Engineer: The target is acyl carrier protein from the Agrobacterium tumefaciens complex, which carries growing fatty acid chains. The site is an acidic helix with exposed hydrophobic side chains, plus neighbouring loops.

Target sequence: MADNNVFERIKNTMVNCQQFPADLITADATIEILGGDSLDDIELSLLLEEEFNIDIHDGTFDVNTPISDIAKAIEGIIANG

Starting minibinder, our first reference: MNEAELYGALYIVVQMIKYLEAGGASELEEHERQAVIAALDAIMDELRRQYVAAVRARIRRERGQ

The predicted pose of the binder on its target:
Amino acid sequence: MADNNVFERIKNTMVNCQQFPADLITADATIEILGGDSLDDIELSLLLEEEFNIDIHDGTFDVNTPISDIAKAIEGIIANG
Amino acid sequence: MNEAELYGALYIVVQMIKYLEAGGASELEEHERQAVIAALDAIMDELRRQYVAAVRARIRRERGQ
């Protein structure tokens, strides 16, 4: 992983662009647990496409996906791209 | 629909699903409630596809300039 891991970049995006509380974003947190909904999920997908310069297809993650698993999915897309 | 209209439609559909999941529309039996949620999920999925496409198209135009 580069000097900023994928998890930390996702967390920063959620904090800075979606105003999720930084102290509650842990590896096993989910959008749903943080009080978000499907609209937050859609927005995060688009924000992460921009952050990582990748295409994220429907179903890659949802409101119940742990943030660490979102990071793994992103890592997988980057590795295959 | 333009990007703003798609976002507004998505917002409303998401609120309707949340309302039903929270037990709203008490006159519905549980199987009816779940059927309506499933229908709204299908609508949300279509709006999501259109919204994502609209956002991606705008971003490509901005970067192509």

Analyst: Every structure and binding effect here is a computed prediction, not a measurement.

Engineer: Binder Y51 rests on target I42 and L46, and binder V52 on that same leucine. Should I expect Y51L with V52I to leave binding intact, or change it?

Analyst: Change it, much for the worse, the prediction says. No reliable bound arrangement emerges. Leucine may cover the hydrophobic surface less well than tyrosine, but this pair cannot assign blame.

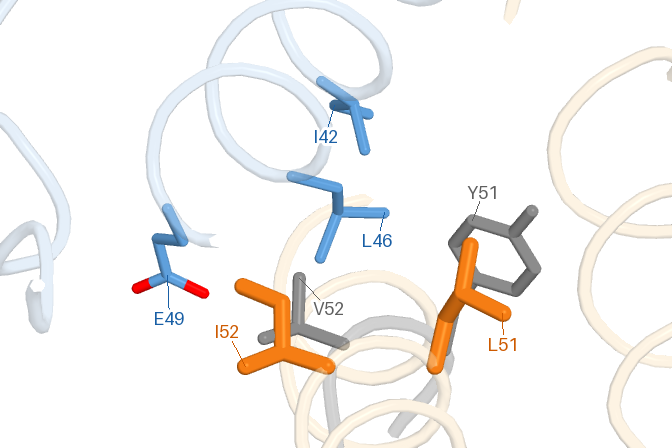
Y51L and V52I near target I42, L46 and E49, with old side chains gray, new ones orange and target residues blue. In every panel, a dashed line is a polar contact in that particular model; some don't hold up in repeat predictions, and the text doesn't count them.

Engineer: Binder Y7 touches target L39 and hydrogen-bonds to target E43. Evaluate the effect of Y7R on affinity.

Analyst: Predicted affinity decreases. Arginine keeps target L39 and forms salt bridges with target D37 and D40, but the binder shifts, and its L10, Y11 and V14 lose contacts. Binder E3 also approaches the like-charged target E43. These costs probably outweigh the new bridges.

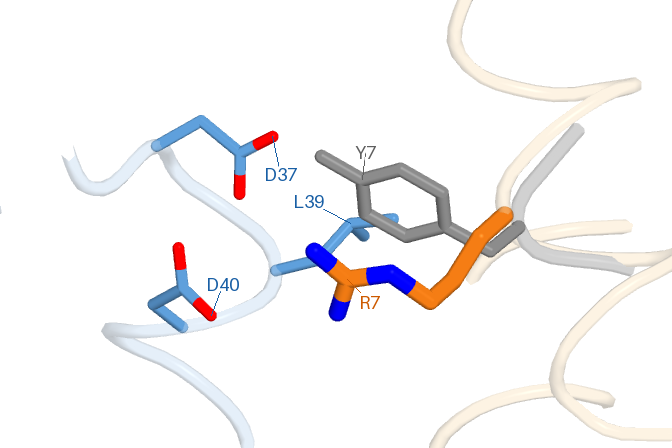
Y7R near target D37, L39 and D40, with the old binder overlaid on the new pose.

Engineer: Binder V14 touches target D37, while binder I59 just grazes target E50. Is it true that V14L with I59R would leave binding unaffected?

Analyst: No, predicted binding rises, and this mutant becomes the reference. Leucine spans target D37, S38 and L39. Arginine lies against target L46 and E50, hydrogen-bonding to the former's backbone and pairing with the latter's charge. Longer reach and complementary charge may both contribute.

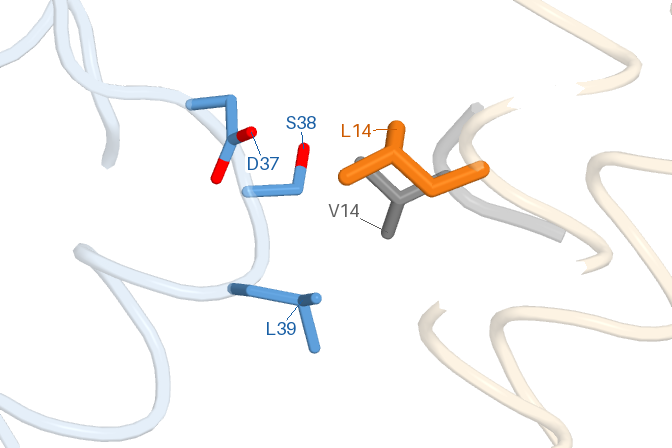
V14L beside target D37, S38 and L39.

Engineer: Binder R48 bridges target D41 and D58 and leans on target I42; binder R59 holds target L46 and E50. Should R48F with R59V be considered a gain-of-binding mutant?

Analyst: No, it loses heavily in predicted binding. Its placement is too uncertain to read contacts, but removing two positive charges facing acidic residues is a plausible cause.

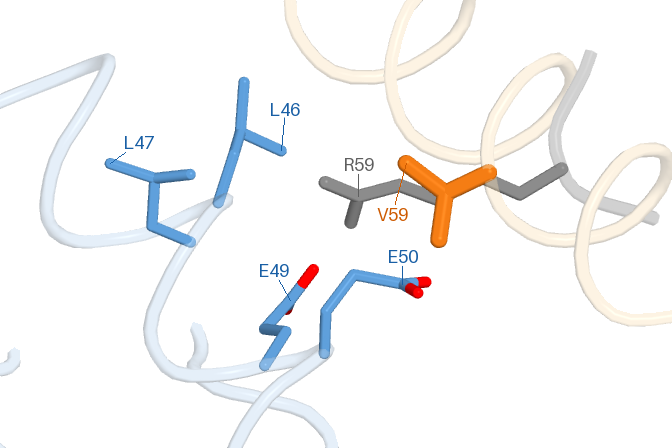
R59V overlaid on the reference pose, near target L46, L47, E49 and E50.

Engineer: Binder V52 touches target L46, and binder R56 pairs with target E49 and hydrogen-bonds to the target's I56 backbone. Claim: V52A with R56Q binds better than the reference. Agree or disagree?

Analyst: Disagree; it is predicted to bind far worse. Alanine scarcely reaches target L46, and binder R59 stops packing there too. Glutamine hydrogen-bonds to target E49, without the salt bridge or backbone bond. Thinner packing and lost charge could both matter.

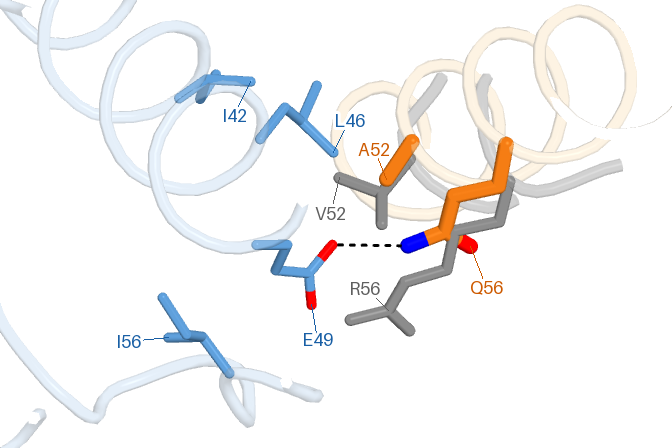
V52A and R56Q near target I42, L46, E49 and I56.

Engineer: Binder Y11 sits against target L39, and binder R56 holds target E49 and I56. Could you help me understand how Y11M with R56Y affects recognition?

Analyst: Predicted recognition suffers badly, and no dependable pose remains. Tyrosine cannot supply arginine's salt bridge, which may be the trouble, though losing the binder's Y11 ring could also contribute.

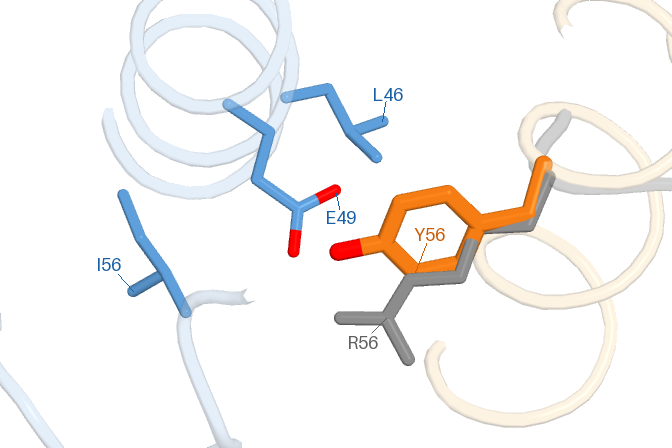
R56Y overlaid on the reference pose, near target L46, E49 and I56.

Engineer: Back to binder V52, against target L46. Should I expect V52I alone to preserve binding, or change it?

Analyst: Expect binding to stay about the same, so the reference keeps valine. Isoleucine still touches target L46, although binder L14 loses target S38. The extra carbon seems tolerated, which points to Y51L as the damaging replacement in the first mutant.

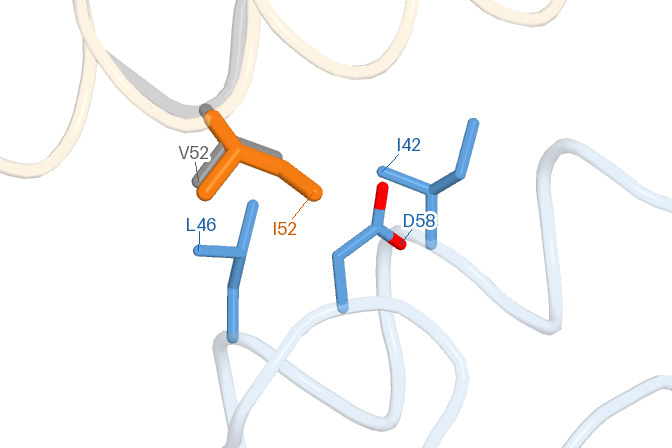
V52I near target I42, L46 and D58.

Engineer: Binder K18 lies against target D37 and forms a salt bridge with it. Evaluate the effect of K18L on affinity.

Analyst: Computed affinity decreases. Leucine finds no lasting target contact, and binder L14 loses target S38. A hydrophobic side chain apparently cannot stand in for the charge pair.

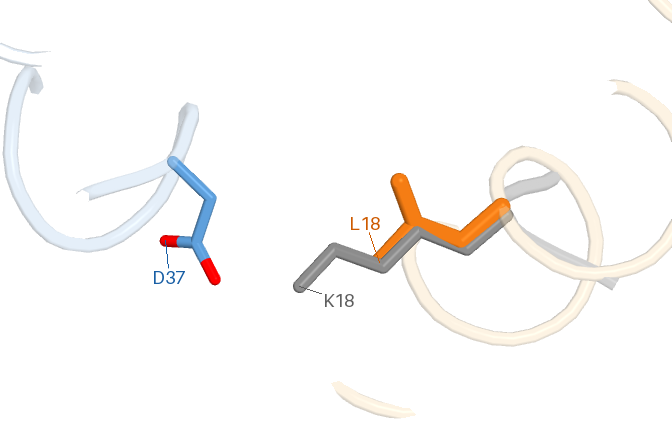
K18L near target D37.

Engineer: Binder R48 meets target D41, D58 and I42. Is it true that R48F by itself would leave binding unaffected?

Analyst: No, predicted binding drops sharply. Phenylalanine retains target I42 but neither salt bridge. Binder Y51 gains a hydrogen bond to target E43, while binder L10 loses target I42. Packing seems a poor substitute for the charge.

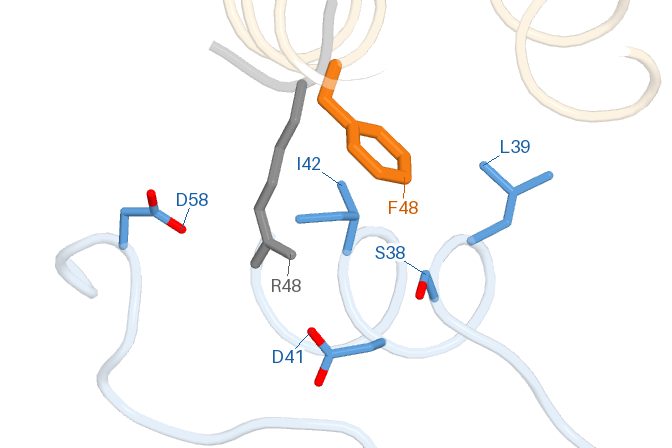
R48F among target S38, L39, D41, I42 and D58.

Engineer: Binder K18 pairs with target D37, and binder V55 rests on target L46. Does K18N with V55Y count as a gain-of-binding mutant?

Analyst: No, a large loss is predicted. Asparagine makes no stable contact. Tyrosine still touches target L46, but binder R59 loses its backbone bond there, and binder L10 and L14 lose packing. The bulky ring may disturb the fit, compounding the missing salt bridge.

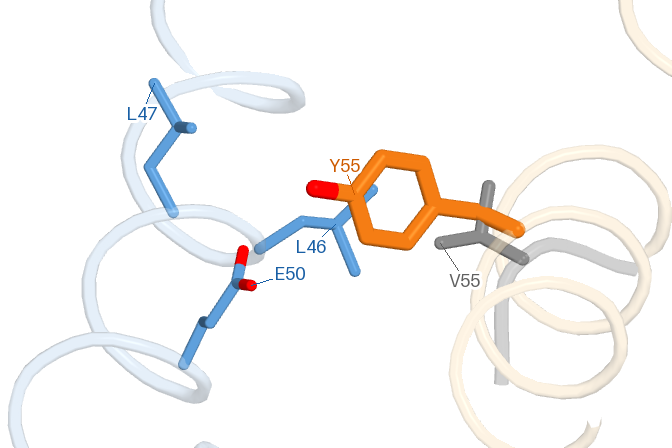
V55Y near target L46, L47 and E50.

Engineer: In the reference, binder M44 only brushes target S38, and binder V55 touches target L46. Claim: M44H with V55I is the better binder. Agree or disagree?

Analyst: Disagree; modelled binding is worse. Histidine hydrogen-bonds to target S38 and isoleucine keeps target L46, so the contacts do not explain the decline.

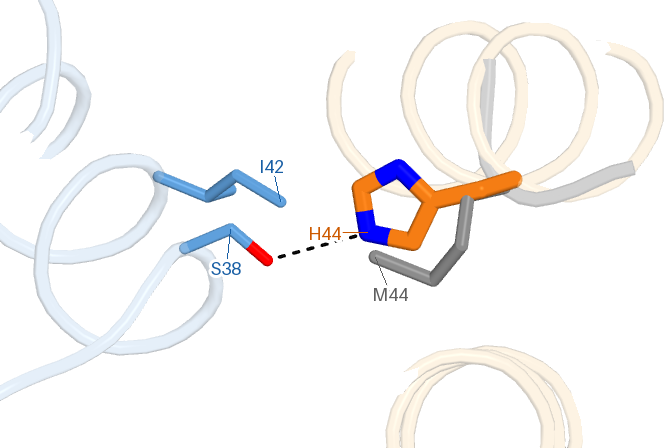
M44H near target S38 and I42.

Engineer: Binder L14 covers target D37, S38 and L39, and binder R59 holds target L46 and E50. I wonder how L14N with R59H affects recognition.

Analyst: Recognition suffers greatly in the prediction. Asparagine hydrogen-bonds to target D37 but gives up leucine's packing. Histidine touches and hydrogen-bonds to target E50, losing the salt bridge and target L46. Binder L10 also leaves target I42. The new bonds probably cannot repay those losses.

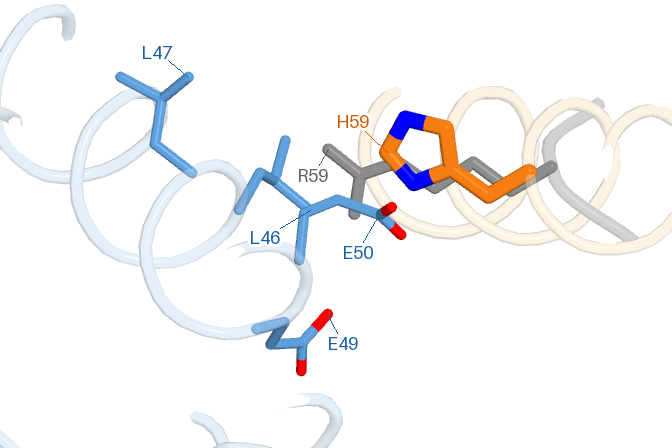
R59H near target L46, L47, E49 and E50.

Engineer: Take the same two binder residues, with the same reference contacts. Should I expect L14I with R59K to leave binding intact, or change it?

Analyst: Expect a change for the worse. Isoleucine touches the same residues as leucine, and lysine keeps the bridge to target E50, but the packing and backbone bond at target L46 disappear. Arginine may offer more than charge, although isoleucine's different branching could matter too.

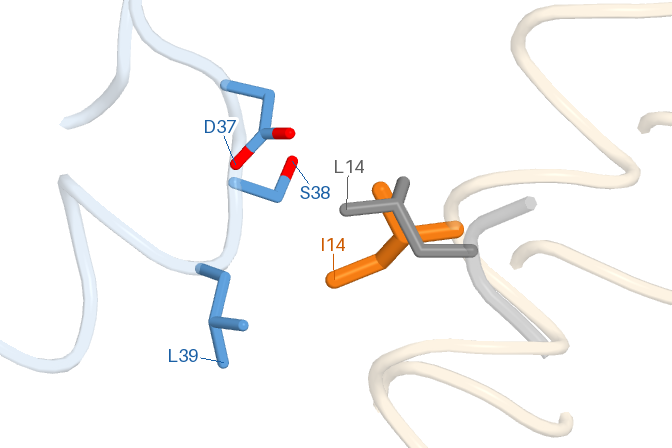
L14I beside target D37, S38 and L39.

Engineer: Binder Y7 meets target L39 and E43, and binder R59 meets target L46 and E50. Evaluate the effect of Y7T with R59K on affinity.

Analyst: Predicted affinity decreases steeply, with no trustworthy placement. Threonine is probably too short to reach tyrosine's partners, and lysine may add to the cost.

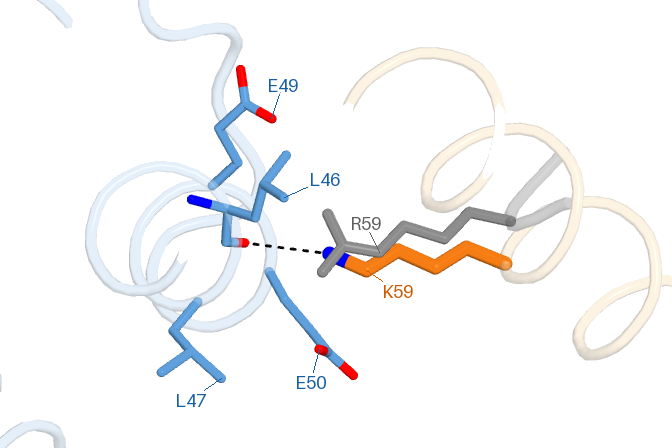
R59K near target L46, L47, E49 and E50.

Engineer: Starting from those same contacts, is it true that Y7F with R59E would leave binding unaffected?

Analyst: No, computed binding falls a long way, and the bound arrangement is uncertain. Phenylalanine lacks the hydroxyl that bonds to target E43, while glutamate would likely repel target E50. Their shares cannot be separated.

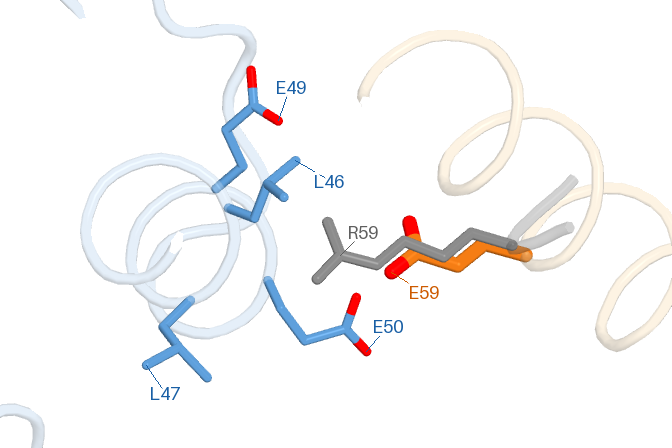
R59E near target L46, L47, E49 and E50.

Engineer: Binder R48 bridges target D41 and D58 while touching target I42. Should R48W be considered a gain-of-binding mutant?

Analyst: No, it is predicted to bind far worse. Tryptophan lies against target I42 and D58 without salt bridges, and binder L14 loses target S38. As with phenylalanine, aromatic surface seems unable to replace positive charge here.

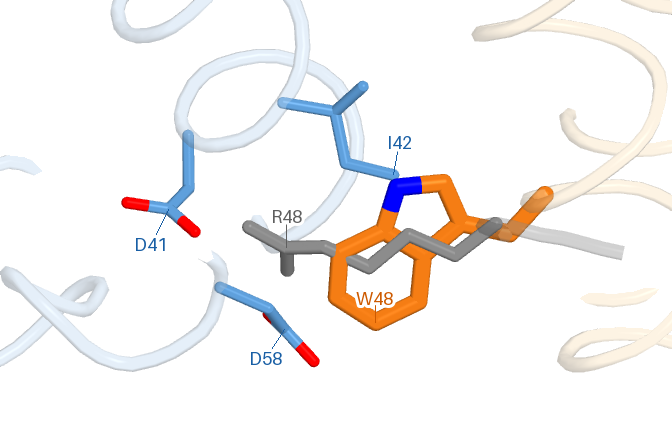
R48W near target D41, I42 and D58.

Engineer: Binder M44 makes only glancing contact with target S38. Claim: M44F binds better than the reference. Agree or disagree?

Analyst: Agree, predicted binding improves, making this the reference. Phenylalanine settles against target S38 and I42, probably extending the hydrophobic contact. Histidine, in the earlier pair, makes no such contact with target I42.

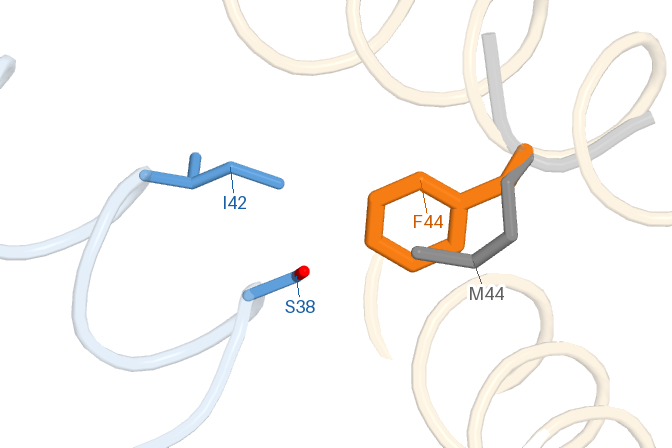
M44F near target S38 and I42.

Engineer: Which design is best overall?

Analyst: The one carrying V14L, I59R and M44F. It is predicted to bind far better than the start, with a confidently modelled interface.

Final sequence: MNEAELYGALYIVLQMIKYLEAGGASELEEHERQAVIAALDAIFDELRRQYVAAVRARRRRERGQ

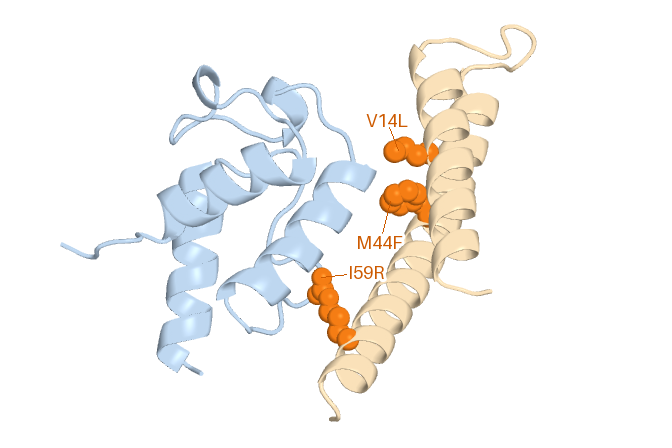
The final complex, with the target pale blue, the binder pale orange and the V14L, M44F and I59R side chains as orange spheres.

Engineer: What does this target want from a binder?

Analyst: The predictions favor hydrophobic cover over target L39, I42 and L46, supplied by Y7, L10, Y11 and L14 on the binder's first helix and F44, Y51, V52 and V55 on its second. Phenylalanine suits binder position 44, position 51 appears to need its large ring, and position 52 accepts valine or isoleucine. Tyrosine at position 7 adds a hydrogen bond to target E43.

Around that patch they favor positive charges: binder K18 for target D37, binder R48 for target D41 and D58, binder R56 for target E49, and binder R59 and R63 for target E50. The arginines at 56 and 59 also bond to the target's backbone. Single replacements support the charges at 18 and 48, whereas the case for 56 and 59 comes from paired changes, and for 63 from contacts alone.

The predictions argue against trading those charges for neutral or acidic side chains and, less certainly, against shrinking the hydrophobic residues or crowding binder position 55. Placement matters too: even on this acidic target, arginine is best avoided at binder position 7, where new salt bridges come at the expense of the first helix's packing.